How does a small protein hold on to a surface made largely of hydrocarbon? The site considered here, on a protein phosphatase from Rhodospirillales, offers leucine, isoleucine, valine and tryptophan side chains, with charged groups nearby. A binder has to cover the oily parts without stranding polar atoms away from water.

Target sequence: MALPQDPASLNAAAAWQPDLILTLMTVDEIAAKGVTNAVTDVAKLVTDWRHAPIIDYGVPGPAFEAAWPALSTDLHQLIDDGKRVLIHCHGGIGRSGLISARLLVDRGLSPAAAVAAVRSVRPGAIETAEQEHSLTAYAAQK

Starting design, a 68-residue minibinder: SRPVSLARLLLLIFIFLLDGDDEEGDEESREEAFERFEKAVRKFSDDEEEVEELIEEAREFLEAFYGS

Modelled complex:
Amino acid sequence: MALPQDPASLNAAAAWQPDLILTLMTVDEIAAKGVTNAVTDVAKLVTDWRHAPIIDYGVPGPAFEAAWPALSTDLHQLIDDGKRVLIHCHGGIGRSGLISARLLVDRGLSPAAAVAAVRSVRPGAIETAEQEHSLTAYAAQK
Amino acid sequence: SRPVSLARLLLLIFIFLLDGDDEEGDEESREEAFERFEKAVRKFSDDEEEVEELIEEAREFLEAFYGS
């Protein structure tokens, strides 16, 4: 999801009543884009706010990969419990698309099928070939 | 082992990827996005009651988020 940056967008996210919000933006990106207040306002929507940064247009780095086993376990448990999880970056389709595809791979889709499913609901999701190729490496670790 | 359908996960992914399209001024992407979601969820579920619930939740989110 794109970062809500106005009161109407923030209120719409609040009205959906997410149980967890995952922010994928780096601290450096948040500062450089001048959106610290917007990210803070998003974090205030929930008691369960998680921060797992990925560089813009990038793939998950070592810190993300170290955190992902526990984070993904929690995400899948919440989803299985019928809870609402909201994943956002800045633009909403690159990094959020990649992590969405990871969730599908976790559920048994091949990397190619996961990319196709994600792009069937949002064309242009998963913005780079490097991001797509990272899913193949991720699936091979299974 | 877990009973969550892929159709419900697709709803969450639809919500994750439904950014404001840089403004709307580009094209009729919201209606097209909704139609794509409906088509996708019907591939992953033959349970019409589940499909109707997921479609209604997606419509509710769109109305709240975009004010249409």
């Amino acid at each position: 999801m794109a970062l809500p940056q106005d009161p109407a967008s923030l209120n719409a996210a609040a009205a959906w009543q997410p149980d967890l919000i995952l922010t994928l933006m780096t601290v450096d990106e948040i500062a450089a884009k001048g959106v610290t207040n917007a990210v803070t306002d998003v974090a205030k929507l929930v008691t369960d706010w998680r921060h797992a940064p990925i560089i813009d247009y990038g793939v998950p780095g070592p810190a993300f990969e170290a955190a992902w086993p526990a984070l993904s376990t929690d995400l899948h448990q919440l989803i299985d419990d019928g809870k609402r999880v909201l994943i956002h970056c800045h633009g909403g389709i690159g990094r959020s698309g990649l992590i969405s595809a990871r969730l599908l791979v976790d559920r048994g889709l091949s990397p190619a099928a996961a990319v196709a499913a994600v792009r069937s609901v949002r064309p242009g999701a998963i913005e780079t070939a490097e991001q797509e190729h990272s899913l193949t490496a991720y699936a091979a670790q299974k | 082992s877990r009973p969550v359908s892929l159709a419900r996960l697709l709803l969450l992914i639809f919500i994750f990827l439904l950014d404001g399209d840089d403004e709307e001024g580009d094209e009729e992407s919201r209606e097209e996005a909704f139609e794509r979601f409906e088509k996708a969820v019907r591939k992953f579920s033959d349970d019409e009651e589940e499909v109707e619930e997921l479609i209604e939740e997606a419509r509710e989110f769109l109305e709240a988020f975009y004010g249409s």

All structures here are predictions, and every effect on binding is computed from their interfaces rather than measured. Each round alters the parent, meaning the best design so far. Substituted residues always belong to the binder.

Problem: Round 1 pairs Ile13→Met with Phe14→Pro in the first helix. Ile13 rests on target Ser100 and Leu104, while Phe14 grazes target Val121. What follows?

Solution: A large predicted loss. The binder shifts, Met13 moves to target Val118 and Val121, and Pro14 finds no steady partner. Proline lacks the backbone NH a helix needs and may distort it, though the two effects cannot be separated.

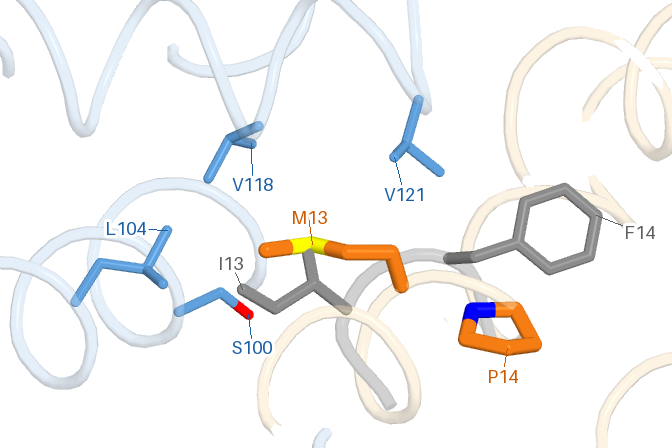
Ile13→Met and Phe14→Pro near target Ser100, Leu104, Val118 and Val121, with old side chains gray, new ones orange and target residues blue. Here and below, any dashes link polar atoms that lie close in one sampled model; the text counts only contacts that most of the models share.

Problem: Leu12 lies against target Trp16 and Ile79. How does Leu12→Ser fare in round 2?

Solution: The variant is expected to be a weaker binder. Ser12 holds neither contact, probably because it is too short and polar to cover these hydrophobic side chains.

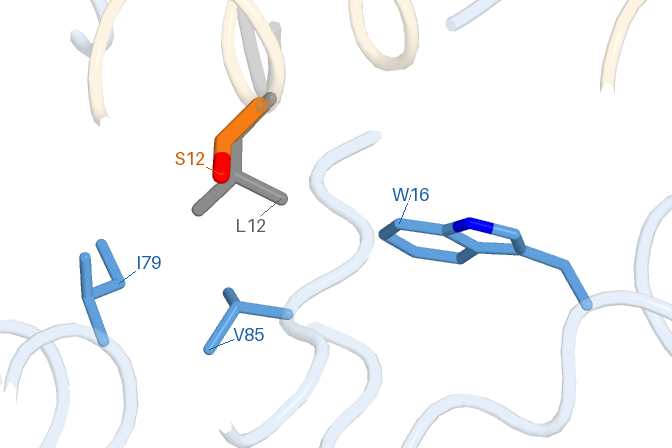
Leu12→Ser with target Trp16, Ile79 and Val85.

Problem: Round 3 brings Gly20→Asn to a loop position that brushes target Ala2. What does adding a side chain do?

Solution: It is expected to help, and this design becomes the parent. Asn20 only skims target Ala2 and Leu3, while contacts elsewhere are both gained and lost. They offer no clear explanation, although replacing glycine may restrain the loop.

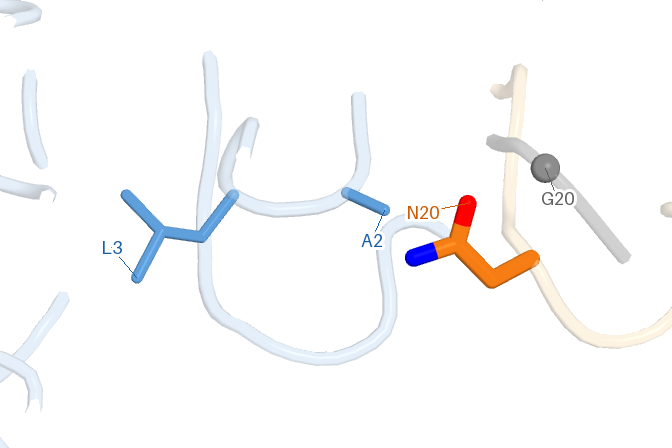
Gly20→Asn beside target Ala2 and Leu3.

Problem: In the third helix, Glu57 hydrogen-bonds to target Trp16 and forms a salt bridge with target Arg84. What comes of Glu57→Ala in round 4?

Solution: It is expected to hurt badly, and no reliable bound arrangement emerges. A methyl group can make neither interaction, which suggests that the carboxylate helps position the binder.

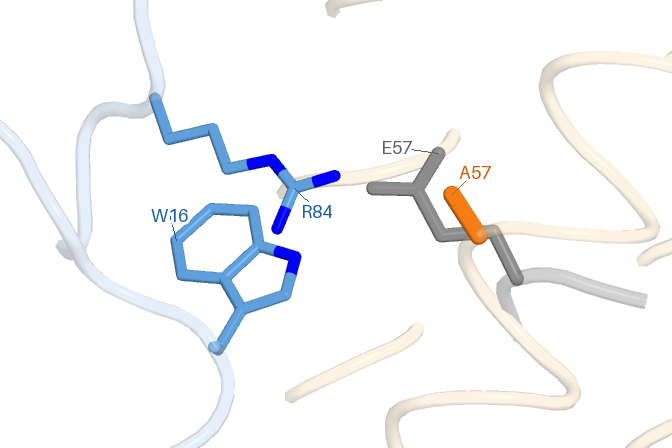
Glu57→Ala with target Trp16 and Arg84.

Problem: Round 5 combines Phe16→Ile and Gly25→Ala. Phe16 covers target Val85, Leu86 and Ile87 and shares a backbone hydrogen bond with target Met1; Gly25 has no regular partner. Which way does this go?

Solution: The result is a predicted gain, and both substitutions carry forward. Ile16 keeps the backbone bond and the Ile87 contact, while Ala25 stays off the target. Binder Leu9 now reaches target Ile79, and binder Leu10 meets target Ala117 and Val121. A smaller residue at 16 may let the helix settle better, but neither substitution is tested alone.

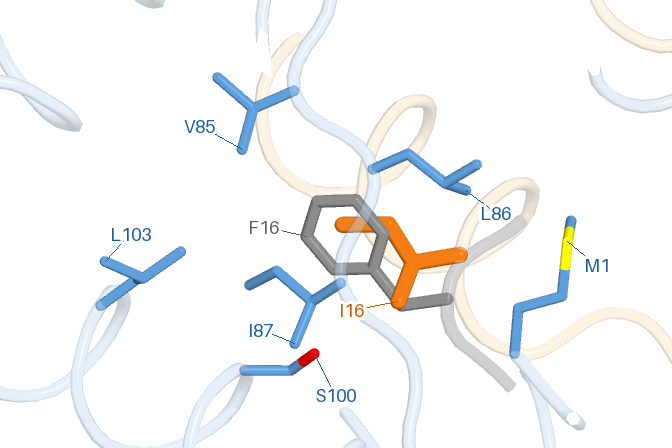
Phe16→Ile among target Met1, Val85, Leu86, Ile87, Ser100 and Leu103.

Problem: Pro3 lightly touches target Asp80 and Arg107, and Phe14 now leans on target Val121. What happens in round 6, with Pro3→Gln and Phe14→Asn?

Solution: A much weaker binder is expected. Gln3 has no lasting contact, and Asn14 stays on Val121. Binder Ser5 gains hydrogen bonds, but binder Val4 loses its hold on target Ile79 and Asp80. A looser N-terminus or an amide against valine could be responsible.

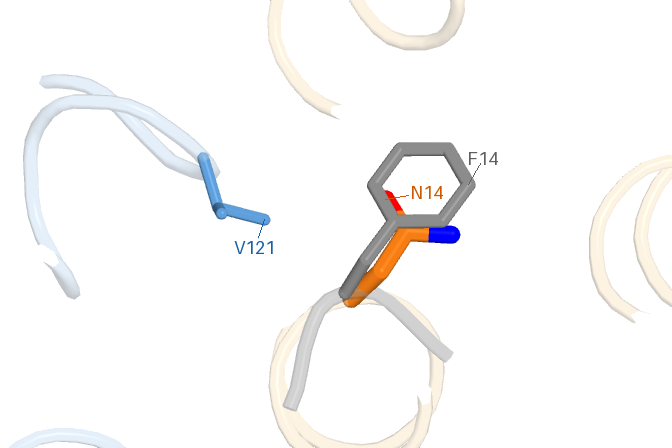
Phe14→Asn next to target Val121.

Problem: Round 7 makes Phe14→Leu and Leu17→Met. Phe14 sits on target Val121; Leu17 meets target Ser96, Gly97 and Arg122, with a backbone hydrogen bond to the arginine. How do these hydrophobic exchanges turn out?

Solution: They bring a steep predicted loss. Leu14 keeps Val121 and Met17 trades Ser96 for target Ile93, but binder Leu10 leaves target Ala117 and Val121. Shape seems to matter as well as oiliness, at one position or both.

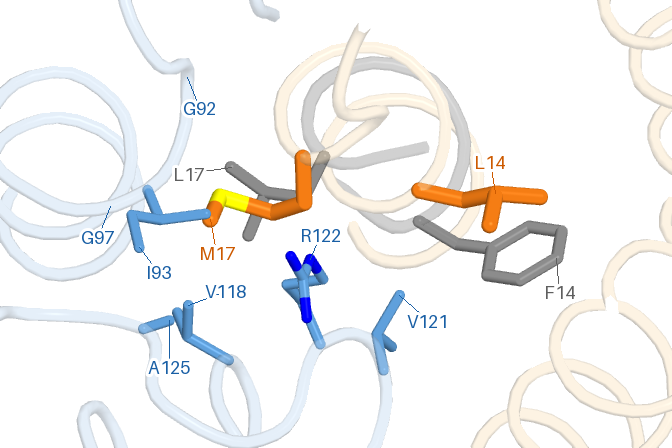
Phe14→Leu and Leu17→Met with target Gly92, Ile93, Gly97, Val118, Val121, Arg122 and Ala125.

Problem: Leu11 makes no consistent contact with the target. What is the effect of Leu11→Tyr in round 8?

Solution: It is expected to hurt. Tyr11 packs against target Trp16 and hydrogen-bonds to it, yet binder Leu9 loses target Ile79 and binder Phe65 loses target Met1. The ring may win its contact by disturbing others.

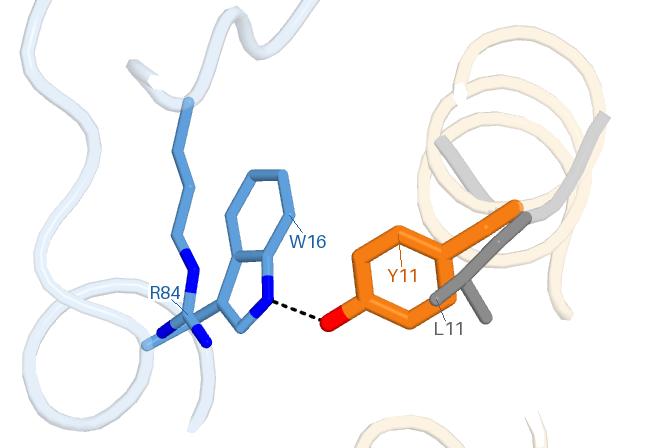
Leu11→Tyr with target Trp16 and Arg84.

Problem: Round 9 joins Leu6→Ile to Phe44→His. Leu6 touches target Arg107 and Leu109, and Phe44, in the second helix, touches target Leu109 and Ala117. What is the net effect?

Solution: Predicted binding is essentially unchanged, and the parent stays. Ile6 keeps its partners and adds target Leu104, whereas His44 merely brushes Ala117. Both may be tolerated, or their effects may cancel.

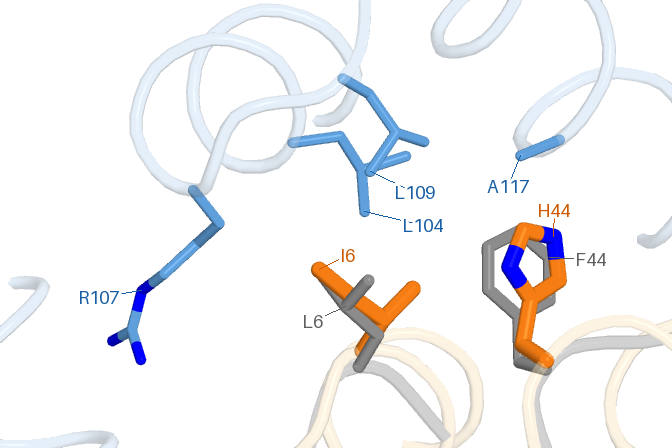
Leu6→Ile and Phe44→His with target Leu104, Arg107, Leu109 and Ala117.

Problem: Val4 nestles against target Ile79 and Asp80, with a backbone hydrogen bond to the latter, and Asp19 lies against target Arg122. Where do Val4→His and Asp19→Gln lead in round 10?

Solution: To a large predicted loss. His4 hydrogen-bonds to Asp80 and meets target Arg107 but gives up Ile79, and Gln19 turns to target Met1 and Ala2. Binder Leu9 and Leu10 also lose hydrophobic contacts, which the new polar ones apparently cannot replace.

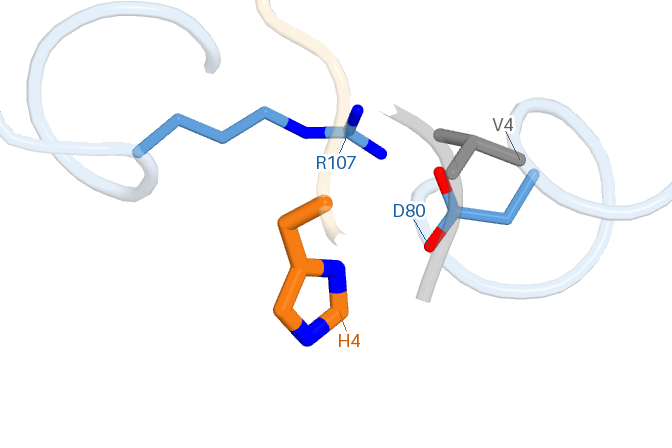
Val4→His near target Asp80 and Arg107, with the old binder laid onto the new pose.

Problem: Round 11 introduces Leu10→Asp and Phe14→Tyr. Both original residues contact target Val121, and Leu10 also covers target Ala117. How does the design respond?

Solution: A far weaker binder is expected, with no trustworthy placement on the target. Burying a charge on this nonpolar patch is a likely cause, though the tyrosine hydroxyl may contribute.

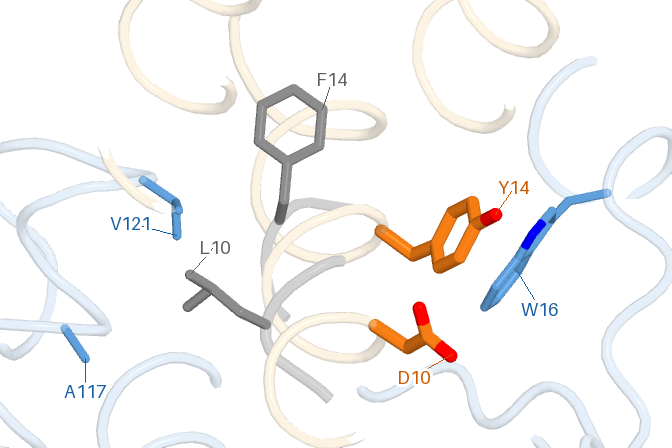
Leu10→Asp and Phe14→Tyr near target Trp16, Ala117 and Val121, with the variant laid onto the earlier design's pose.

Problem: Ser1 grazes target Asp80 and Asp81, and Ile15 rests on target Trp16. What do Ser1→Asn and Ile15→Val do in round 12?

Solution: The pair is expected to hurt. Asn1 has no steady partner, and Val15 still meets Trp16. With one carbon fewer it may cover the ring less well, but the contacts do not settle the cause.

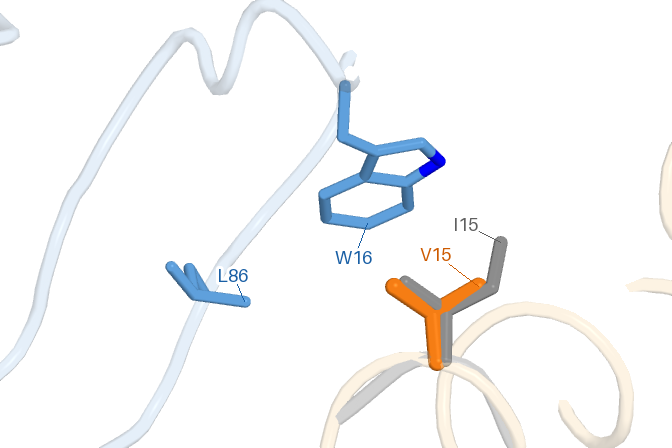
Ile15→Val beside target Trp16 and Leu86.

Problem: Round 13 makes Leu17→Gln alone, where leucine fits against target Ser96, Gly97 and Arg122. How does an amide compare?

Solution: The predicted loss is large. Gln17 hydrogen-bonds to Ser96, touches target Val118 and keeps its hold on Arg122, but leaves Gly97. One new hydrogen bond probably cannot repay the cost of taking an amide out of water.

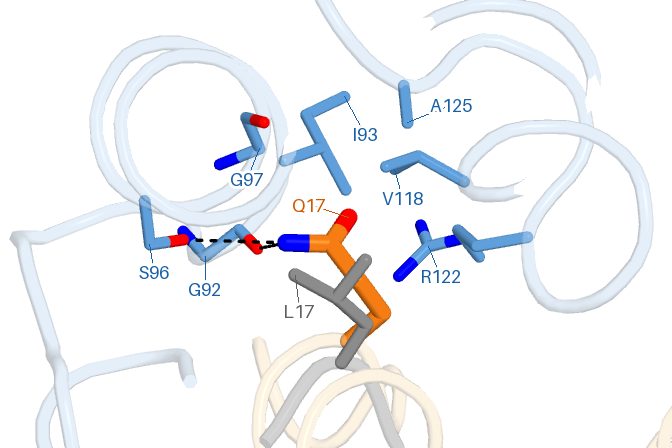
Leu17→Gln among target Gly92, Ile93, Ser96, Gly97, Val118, Arg122 and Ala125.

Problem: Round 14 couples Val4→His with Ile16→Thr. Val4 holds target Ile79 and Asp80, while Ile16 touches target Ile87 and bonds through its backbone to target Met1. What results?

Solution: This is expected to be a much weaker binder. Thr16 preserves both interactions, but His4 has no stable contact, and binder Leu10 and Leu12 lose hydrophobic partners. Histidine at 4 now features in two heavy predicted losses, which casts suspicion on it without clearing threonine.

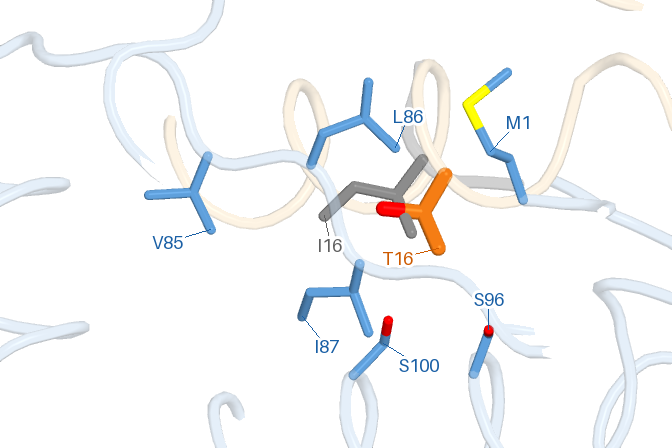
Ile16→Thr among target Met1, Val85, Leu86, Ile87, Ser96 and Ser100.

Problem: The binder's C-terminal Ser68 just reaches target Ala8 and Ala12. What does Ser68→Gln change in round 15?

Solution: Predicted binding stays about level, so the parent is kept. Gln68 makes no persistent contact, suggesting that this chain end contributes little.

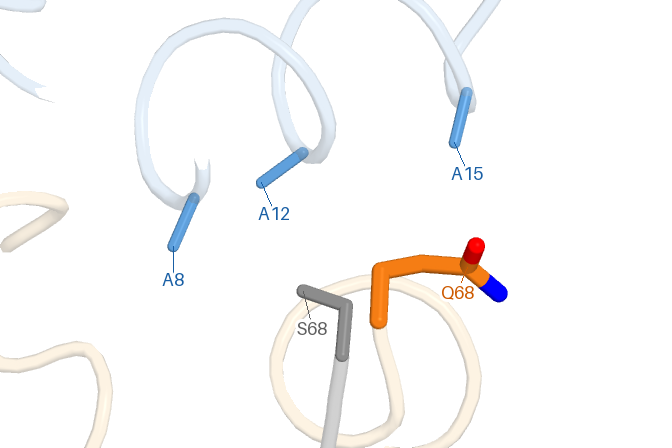
Ser68→Gln near target Ala8, Ala12 and Ala15.

Problem: Round 16 tries Leu17→Ala, again at the residue facing target Ser96, Gly97 and Arg122. How does a small nonpolar side chain fare?

Solution: It is expected to hurt severely. The binder shifts, Ala17 lies on target Val121 and Arg122, and binder Val4 loses target Ile79 and Asp80. Together with the glutamine and methionine variants, this suggests that the site suits leucine's size, branching and hydrophobicity.

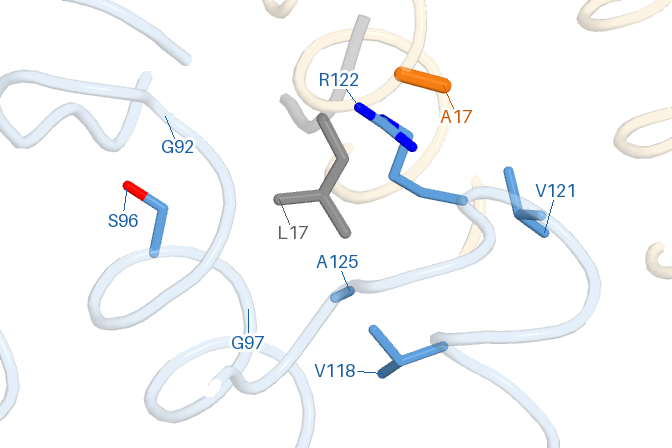
Leu17→Ala among target Gly92, Ser96, Gly97, Val118, Val121, Arg122 and Ala125.

Problem: Arg2 brushes target Asp80, and Asp19 lies against target Arg122. What follows from Arg2→Pro and Asp19→Leu in round 17?

Solution: A stronger binder is expected, and both substitutions are kept. Pro2 still skims Asp80, while Leu19 settles on target Met1, Ala12 and Leu86. Binder Asp21 forms a salt bridge with Arg122, although binder Leu17 loses its backbone bond to that residue and its Gly97 contact. The added hydrophobic cover plausibly explains the predicted gain, but proline may contribute too.

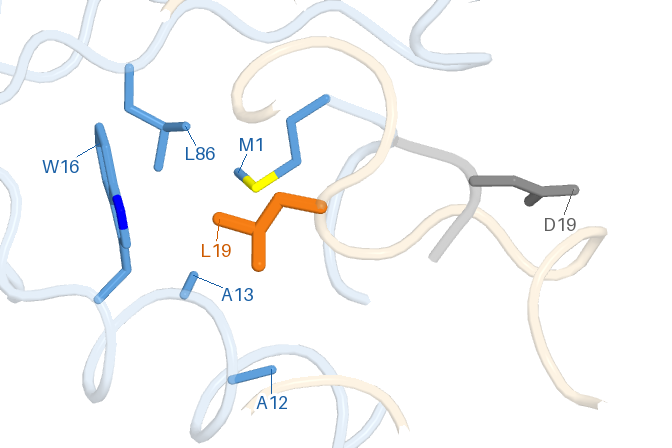
Asp19→Leu with target Met1, Ala12, Ala13, Trp16 and Leu86, with the old binder laid onto the new pose.

That design is the best overall, carrying Arg2→Pro, Phe16→Ile, Asp19→Leu, Gly20→Asn and Gly25→Ala. Its interface is modelled with confidence, and it is expected to be a far stronger binder than the start.

Final design: SPPVSLARLLLLIFIILLLNDDEEADEESREEAFERFEKAVRKFSDDEEEVEELIEEAREFLEAFYGS

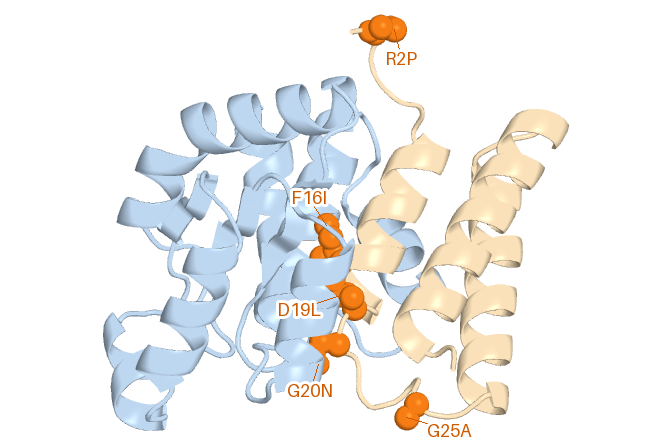
The whole final complex, with the target pale blue, the binder pale orange and side chains that differ from the start as orange spheres.

For this target, the predictions favor a closely fitted hydrophobic first helix. The clearest cases are binder Leu17 against target Ser96 and Arg122, and binder Leu12 against target Trp16 and Ile79. Binder Leu6, Leu9 and Ile13 cover the region around target Leu104. Paired substitutions give less direct support for binder Val4 on target Ile79, Leu10 and Phe14 on target Val121, Ile15 on target Trp16, and Ile16 and Leu19 around target Leu86.

Around this core, the predictions favor asparagine over glycine at binder position 20, and glutamate over alanine at 57, even though its salt bridge is not present in every model. They disfavor shrinking the central leucines or making them polar, placing a bulky tyrosine at 11, and probably putting proline inside the helix. Above all, they warn against trading well-fitted hydrophobic contacts for an extra hydrogen bond.